The target is a CarD family transcriptional regulator.

Target sequence: MFQEGDKIIYPMYGAGIIEKVEEKESLEGLGKYYIIRIPNGNLRISLKADKSRLMGLRKIGGRKEIAETLCKVAGTTASHSENWNQRYKDNLEKMKTGQLFEVVEVVKSLYDREKTKGLSSNEKKLLSTGKRIVLSEIIYSYDIDLEKAEDLLANLVLNC

Starting minibinder sequence: MTVEQFEKALRLNPFFYEEFEDKKEEFLENGGSEEDLEELFFDFQKYLAENYGIYIEFDPSLQ

In silico complex, binder last:
């Protein structure tokens, strides 16, 4: 359950804030909705509260939790399918979970692949999306600007 | 929210964008025209509400 002012991750879109909790009319009568403000793309998303678990909505992690997750991913060697369609689908499913470990693992895997084998157009979009999500969580949790968040991600995960 | 703004919002989410492209392909195969894409976007927004319980809006206050 979320409340007004909570900082959250919306899978695929990134960090946002619960602007308010309100009742809205729907086909099934009055329903509880979260009004979520997401800076990425200047979006406001109204989400039916009983769908928050299905969509993978979560509170942002604390600084220690985020740092530990980044370090854990940096120490892993990703295994991936040699089939490009399956590889993309696997990465997309990981991104869909919204879990920081899964998203960062995709980012690291694609970043490393770009340096050796290159990326397809869809993979470049997925890398960009994943970076945006991870950076948005770092920015909100550490209360730092984008440049510092990019340095943190690069130093802890990408350039290790 | 304009059709252009909605499409931009979909592109930020590759999962939704791929679902939209699938429905666009079906729309065109069933005789829809590209001139009627506004109807397709309206239908997709309804699809998101029905299947995921979400409504997406452009928020100019974040600029």
């Amino acid at each position: 359950m979320f409340q007004e002012g909570d900082k959250i991750i919306y899978p695929m879109y990134g960090a946002g804030i619960i602007e308010k909790v309100e009742e809205k009319e729907s086909l099934e009568g009055l329903g509880k909705y979260y009004i979520i403000r997401i800076p990425n793309g200047n979006l406001r998303i109204s989400l039916k509260a009983d769908k928050s678990r299905l969509m993978g909505l979560r509170k942002i992690g604390g600084r220690k939790e985020i740092a530990e997750t980044l370090c854990k991913v940096a120490g892993t060697t990703a295994s991936h399918s040699e089939n490009w369609n399956q590889r993309y689908k696997d990465n997309l499913e990981k991104m869909k979970t919204g879990q920081l470990f899964e998203v960062v693992e995709v980012v690291k895997s694609l970043y490393d692949r770009e340096k050796t084998k290159g990326l397809s157009s869809n993979e470049k979009k997925l890398l960009s999306t994943g970076k945006r999500i991870v950076l948005s969580e770092i920015i909100y949790s550490y209360d730092i600007d984008l440049e510092k968040a990019e340095d943190l991600l690069a130093n802890l995960v990408l350039n290790c | 929210m304009t059709v252009e703004q909605f499409e931009k919002a979909l592109r930020l989410n590759p999962f939704f964008y791929e679902e939209f492209e699938d429905k666009k392909e079906e729309f065109l195969e069933n005789g829809g025209s590209e001139e009627d894409l506004e109807e397709l976007f309206f239908d997709f927004q309804k699809y998101l509400a029905e299947n995921y319980g979400i409504y997406i809006e452009f928020d100019p206050s974040l600029q």

Every effect reported here rests on a computed assessment of a predicted structure, and nothing was measured.

## L12M + Y55E

In the starting design, the first template, Leu12 of helix 1 lay against target Tyr13, while Tyr55 of the binder's strand touched target Tyr33 and Ser46. The mutant was predicted to be the stronger binder and became the template. Met12 kept Tyr13 and also reached target Asn40, Gly41 and Leu43, whereas Glu55 retained only a backbone hydrogen bond to Ser46. Methionine's longer, flexible chain may have fitted better, but the mutations were not separated.

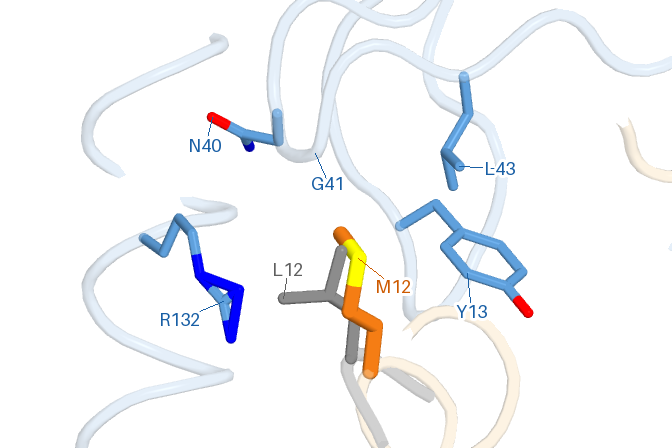
L12M beside target Tyr13, Asn40, Gly41 and Leu43, with the old side chain gray, the new one orange and target residues blue. In every panel, a dashed line is a polar contact in that particular model; the text goes by what most predictions agree on, which may be fewer bonds.

## F15E + E18Q + F58Y

Phe15 and Glu18 of binder helix 2 faced the target's helices: Phe15 touched Leu92 and Lys96, and Glu18 grazed Tyr88 and Leu92. Phe58, in the strand, rested on target Asn42. Together the mutations left predicted binding unchanged, and the template stayed. Glu15 gave up Leu92 but formed a salt bridge with Lys96, Gln18 made no lasting contact, and Tyr58 kept Asn42. Gains and losses may have cancelled.

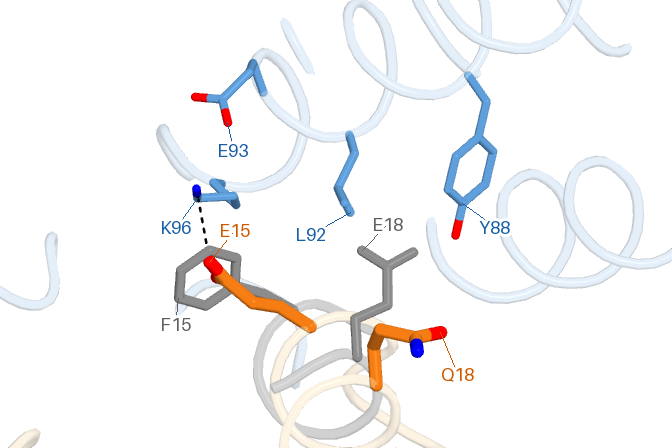
F15E + E18Q with target Tyr88, Leu92, Glu93 and Lys96.

## F58Y

This mutation alone added a hydroxyl to the binder ring lying against target Asn42. It gave an equivalent binder in the prediction and was not kept. Tyr58 made the same contact, suggesting that the hydroxyl contributed little.

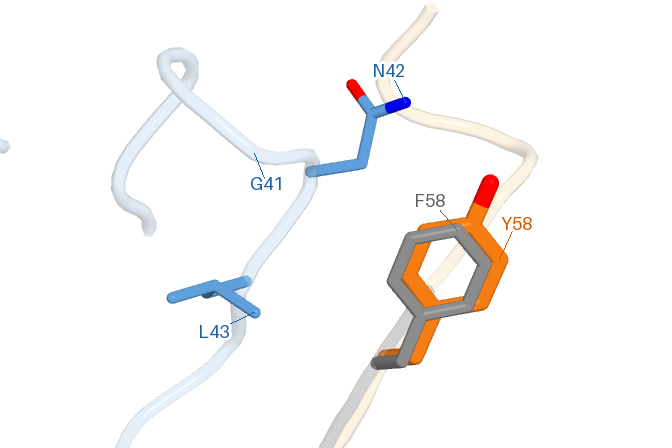
F58Y with target Gly41, Asn42 and Leu43.

## F15Q + L37K + F58Y

Binder Phe15 touched target Leu92 and Lys96, Phe58 touched Asn42, and Leu37 of helix 3 had no regular target partner. With these mutations in place, the binder was predicted to outperform the template, which it replaced. Gln15 kept only Lys96, Lys37 stayed off the interface, and binder Pro14 gained target Leu126 and Thr129. Since F58Y alone had been neutral, the gain probably involved one or both of the others, which put polar groups where hydrophobic ones may have been exposed.

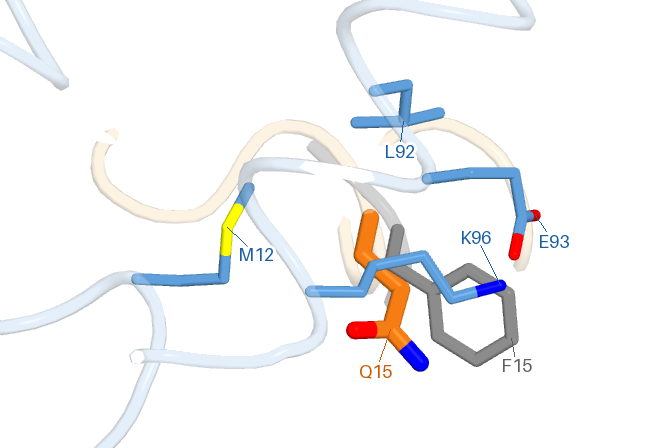
F15Q with target Met12, Leu92, Glu93 and Lys96.

## Y52I

Tyr52, in binder helix 3, lay against target Met55. Y52I left the modelled hold on the target far looser and was discarded. Ile52 only brushed target Lys51, and binder Ile54 took up Met55. Across the interface, binder Pro14 lost Leu126 and Thr129, and Glu18 lost its packing against Tyr88. A β-branched side chain may have sat badly in the helix and shifted the whole binder.

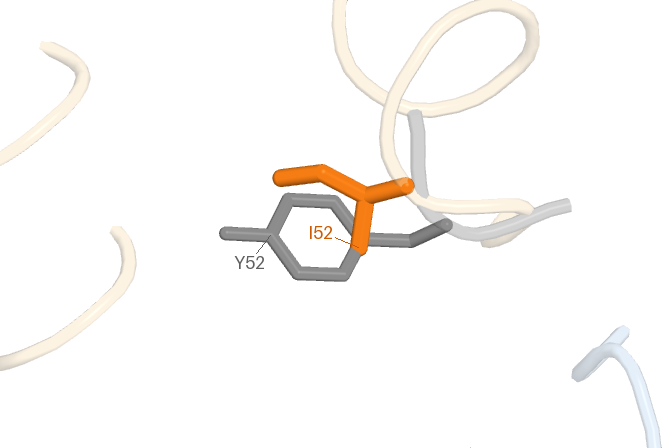
Y52I, with the old binder laid onto the new pose and no target residue near enough to draw.

## P14L + Q15Y + L62W

In the binder, Pro14 nestled among target Met12, Leu126 and Thr129, Gln15 touched Lys96, and Leu62 of the terminal loop met Arg37 and Asn42. The mutant was predicted to bind far more loosely and was dropped. Leu14 traded Thr129 for Lys125, Tyr15 hydrogen-bonded to Lys96, and Trp62 added target Ile38 and Pro39. These contacts did not explain the loss, although the extra bulk may have been hard to accommodate.

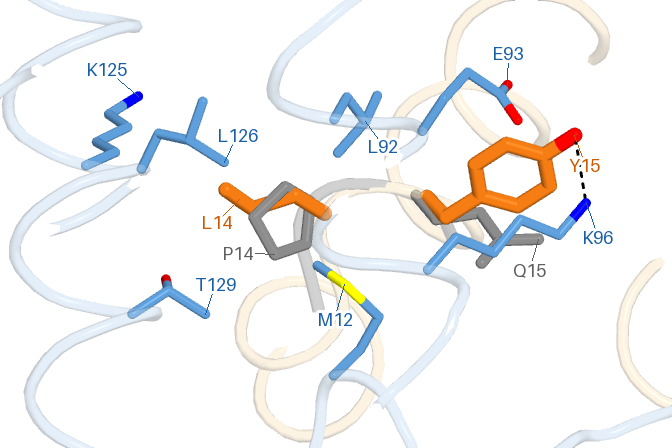
P14L + Q15Y with target Met12, Lys96, Lys125, Leu126 and Thr129.

## F16W + N51D + Y58Q

Binder Phe16, in helix 2, lay against target Tyr13, Asn51 skimmed target Lys51, and Tyr58 rested on Asn42. This mutant was computed to be much the weaker binder and was set aside. Trp16 added target Met55, Asp51 remained marginal, and Gln58 hydrogen-bonded to the backbone of target Gly41 and Asn42. Binder Ile56 lost Tyr13, and Asp59 lost its salt bridge to target Arg44. An oversized ring at 16 or a missing ring at 58 could have been responsible, but no mutation was isolated.

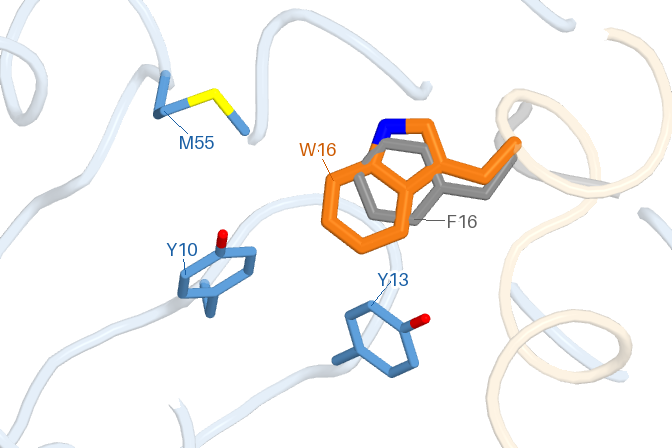
F16W with target Tyr10, Tyr13 and Met55.

## Q63S

The binder's last residue, Gln63, made only glancing contact with target Asn42. Shortening it did not change predicted binding, and the template stood. Ser63 was equally peripheral, as might be expected at a mobile chain end.

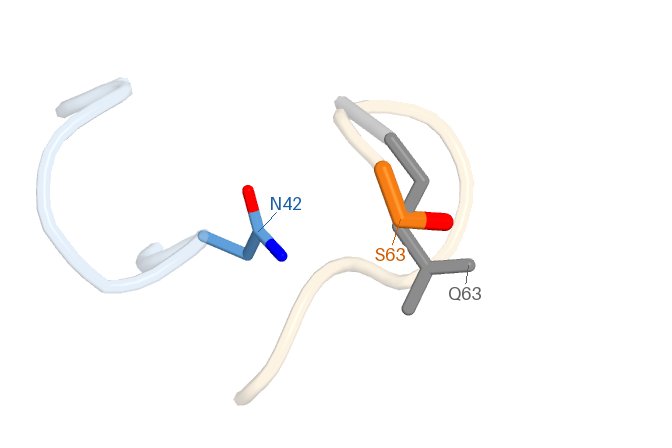
Q63S with target Asn42.

## M12F

Binder Met12 fitted against target Tyr13, Asn40 and Gly41. Relative to the template, M12F made a far poorer binder in the model and was rejected. Phe12 kept Tyr13 and Gly41 but exchanged Asn40 for target Arg132. The site had accepted leucine and methionine, so a broad, rigid ring probably suited its shape less well than an aliphatic chain.

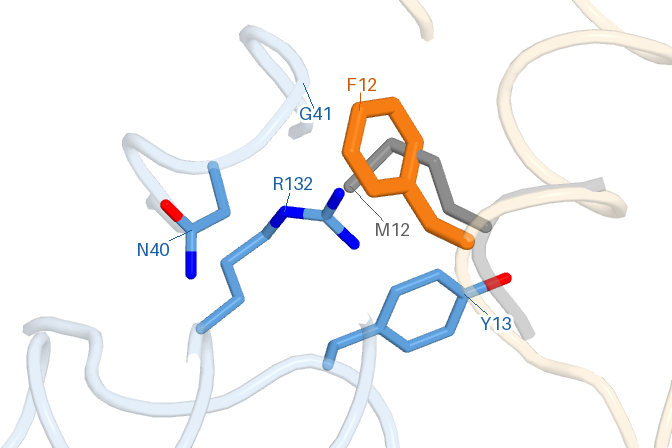
M12F with target Tyr13, Asn40, Gly41 and Arg132.

## E57R

Glu57 of the binder's strand paired with target Arg44 through the backbone. With its charge reversed, the binder matched the template in predicted affinity and was not adopted. Arg57 came near the like charge of target Lys24 but preserved the backbone bond, which seemed to matter more than the side chain.

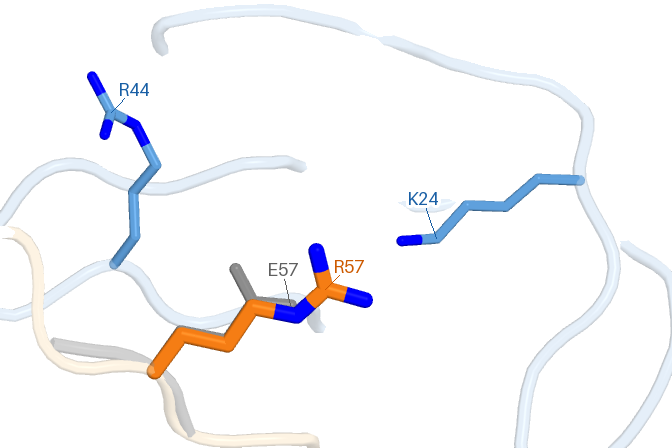
E57R with target Lys24 and Arg44.

## G53D

Gly53, in the loop entering the binder's strand, made a backbone hydrogen bond with target Lys48. G53D left the predicted hold looser and went no further. Asp53 kept that bond and even formed a salt bridge with target Lys51, while binder Ala49 lost target Leu27. The turn may have required a backbone conformation that glycine adopts more easily.

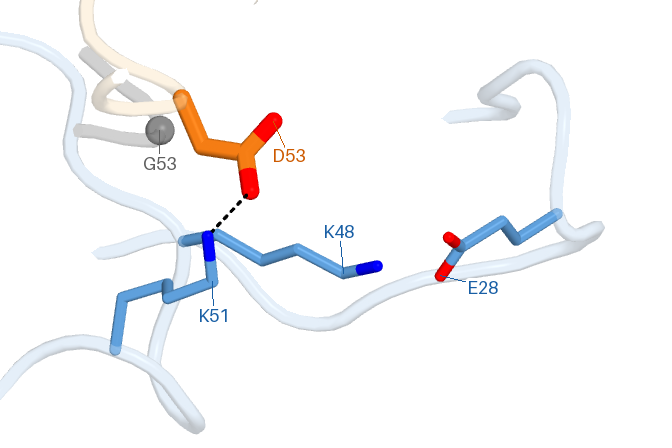
G53D with target Glu28, Lys48 and Lys51.

## P14I

Binder Pro14 began helix 2, against target Met12, Leu126 and Thr129. The isoleucine mutant was expected to bind just like the template, which was retained. Ile14 kept those partners and added target Leu92 and Lys125. The wider contact may have been offset by losing proline's rigidity.

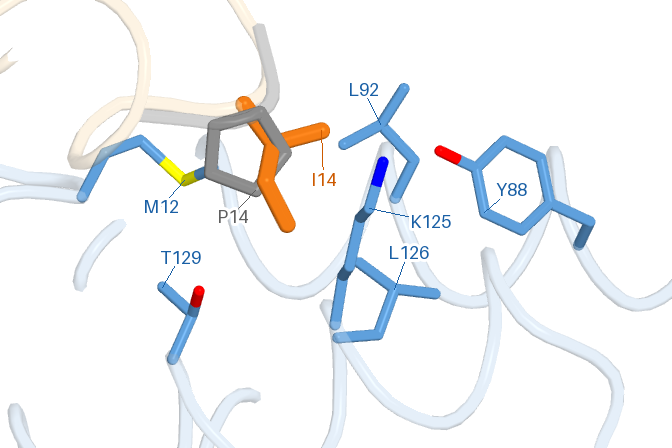
P14I with target Met12, Leu92, Lys125, Leu126 and Thr129.

## F16Y

The ring of binder Phe16 lay against target Tyr13. The tyrosine mutant was predicted to be the stronger binder and became the template. Tyr16 kept Tyr13 and both touched and hydrogen-bonded to target Tyr10, while binder Gln15 gained target Met12. The hydroxyl probably helped by finding a polar partner without displacing the ring.

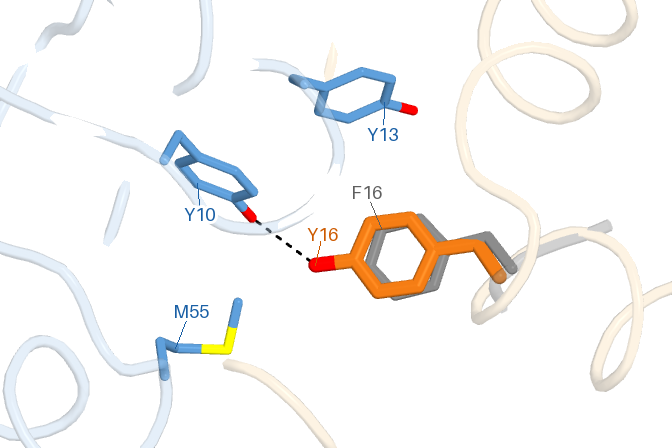
F16Y with target Tyr10, Tyr13 and Met55.

## Y52R

Binder Tyr52 still rested on target Met55. Arginine here made no clear difference to predicted binding and was not carried forward. Arg52 lost Met55 and only grazed target Leu47 and Lys51. Loss of Met55 alone was therefore an unlikely explanation for Y52I; unlike isoleucine, arginine is unbranched at the β-carbon and sits comfortably in helices.

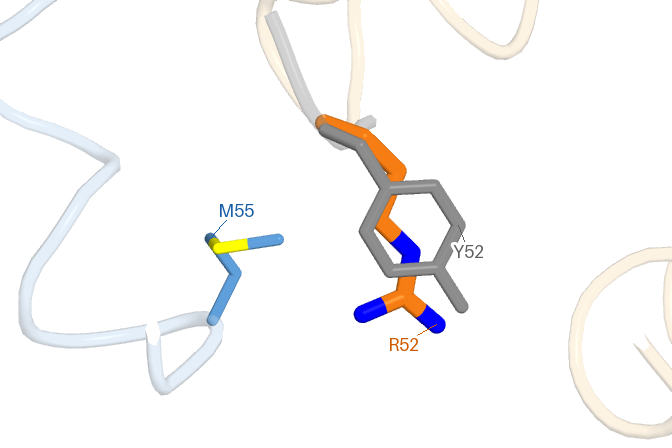
Y52R with target Met55.

## R11K + N51K

Arg11 of binder helix 1 sat near the like charge of target Lys125, and Asn51 lightly touched target Lys51. The mutations gave a binder modelled as equivalent, so the template remained. Lys11 had no persistent partner, binder Lys51 made a backbone hydrogen bond to target Lys51, and binder Glu57 lost a salt bridge it had formed with target Arg44. These exchanges were apparently minor or offsetting.

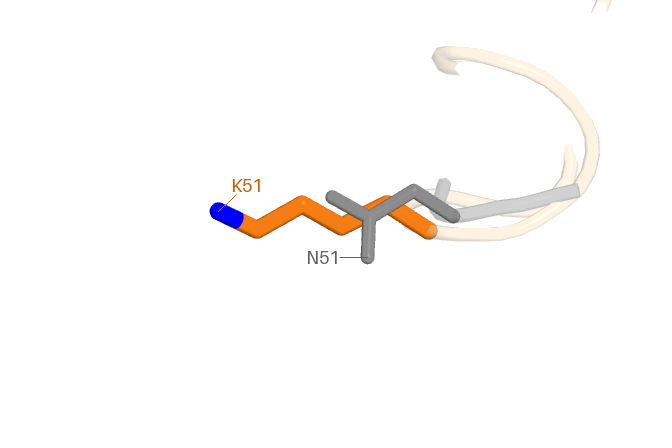
N51K, with no target residue close enough to be drawn.

## V3P + D22E + N51K

Binder Val3 and Asp22, in helices 1 and 2, lay off the interface, with Asn51 at its fringe near target Lys51. The mutant matched the template in the prediction and was not kept. The new residues were no more engaged, which probably explained the result. Binder Glu57 again lost its salt bridge to target Arg44 without evident cost.

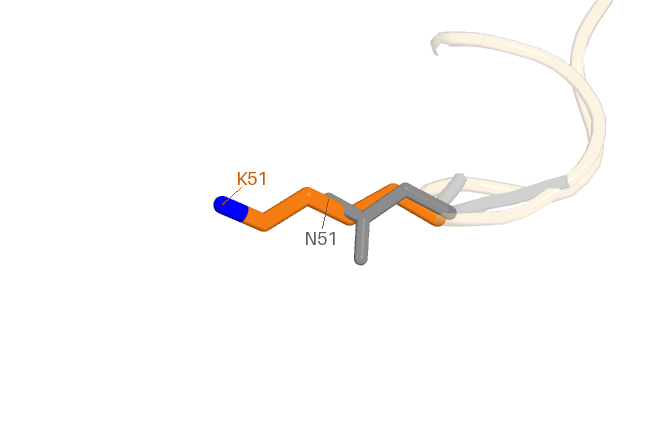
N51K, without any target residue in drawing range.

## I56V + Y58F

In the binder's strand, Ile56 lay against target Ile45 and Tyr58 against Asn42. Trimming both left the computed hold looser, and the template was kept. Each retained its partner, but binder Asp59 and Ser61 lost their salt bridge and hydrogen bond, respectively, to target Arg37. Phenylalanine and tyrosine had been interchangeable at 58 in an earlier template, so poorer filling by Val56 was the likelier cause, though it was not tested alone.

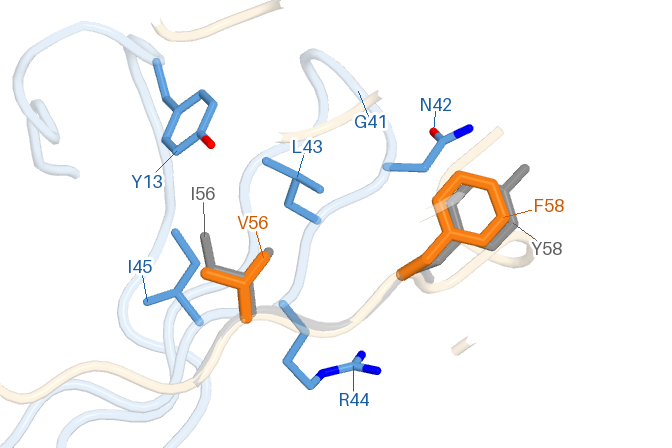
I56V + Y58F with target Tyr13, Asn42, Leu43 and Ile45.

## E55D + I56L + S61G

Binder Glu55 paired with the backbone of target Ser46, Ile56 touched Ile45, and Ser61 of the terminal loop hydrogen-bonded to Arg37. The mutant was predicted to bind far more loosely and was discarded. Asp55 and Leu56 kept their partners, but Gly61 lost the hydrogen bond, binder Leu62 left target Arg37 and Asn42, and Glu57 lost its Arg44 salt bridge. Aspartate and leucine favor strands less than the residues they replaced, and glycine adds flexibility, so the strand and tail may have loosened together.

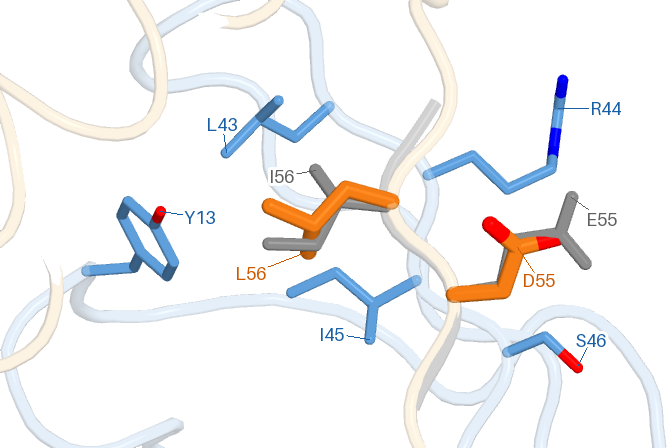
E55D + I56L with target Tyr13, Leu43, Arg44, Ile45 and Ser46.

## What the target wants from a binder

The best design carried L12M + F15Q + F16Y + L37K + Y55E + F58Y. It was predicted to bind far better than the start, with a confidently modelled interface.

Final sequence: MTVEQFEKALRMNPQYYEEFEDKKEEFLENGGSEEDKEELFFDFQKYLAENYGIEIEYDPSLQ

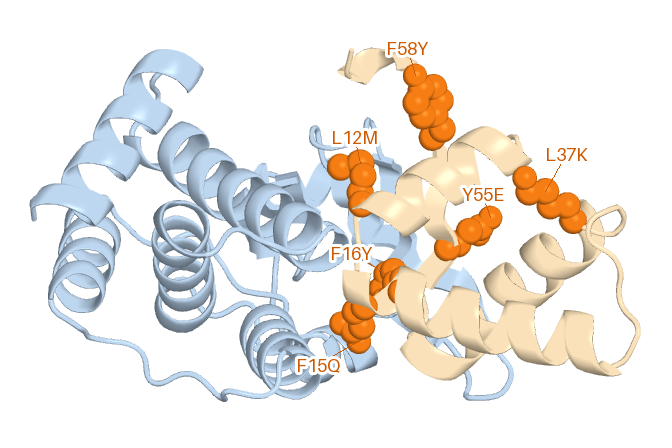
The final complex, with the target pale blue, the binder pale orange and side chains that differ from the start as orange spheres.

The predictions favored a binder whose residues 53 to 59 paired through the backbone with target Lys48, Ser46, Arg44 and Asn42. The preferred form had glycine at 53, isoleucines at 54 and 56 against target Ile45, and an aromatic ring at 58. Beyond the strand, binder Asp59, Ser61 and Leu62 gathered around target Arg37.

Around target Tyr13, the predictions favored a flexible aliphatic chain such as methionine at binder position 12 and, more clearly, tyrosine at 16 to reach target Tyr10. Proline or isoleucine served at 14 against target Met12, Leu126 and Thr129, and a polar residue was acceptable at 15 beside Lys96. Binder positions 57 and 63 tolerated the changes tried.

The predictions argued against phenylalanine at binder position 12, isoleucine at 52 and aspartate at 53. Less certainly, because they appeared only in combinations, they disfavored tryptophan at 16 or 62, glutamine at 58, valine or leucine at 56, and glycine at 61. Added contacts, even salt bridges, did not reliably improve predicted binding.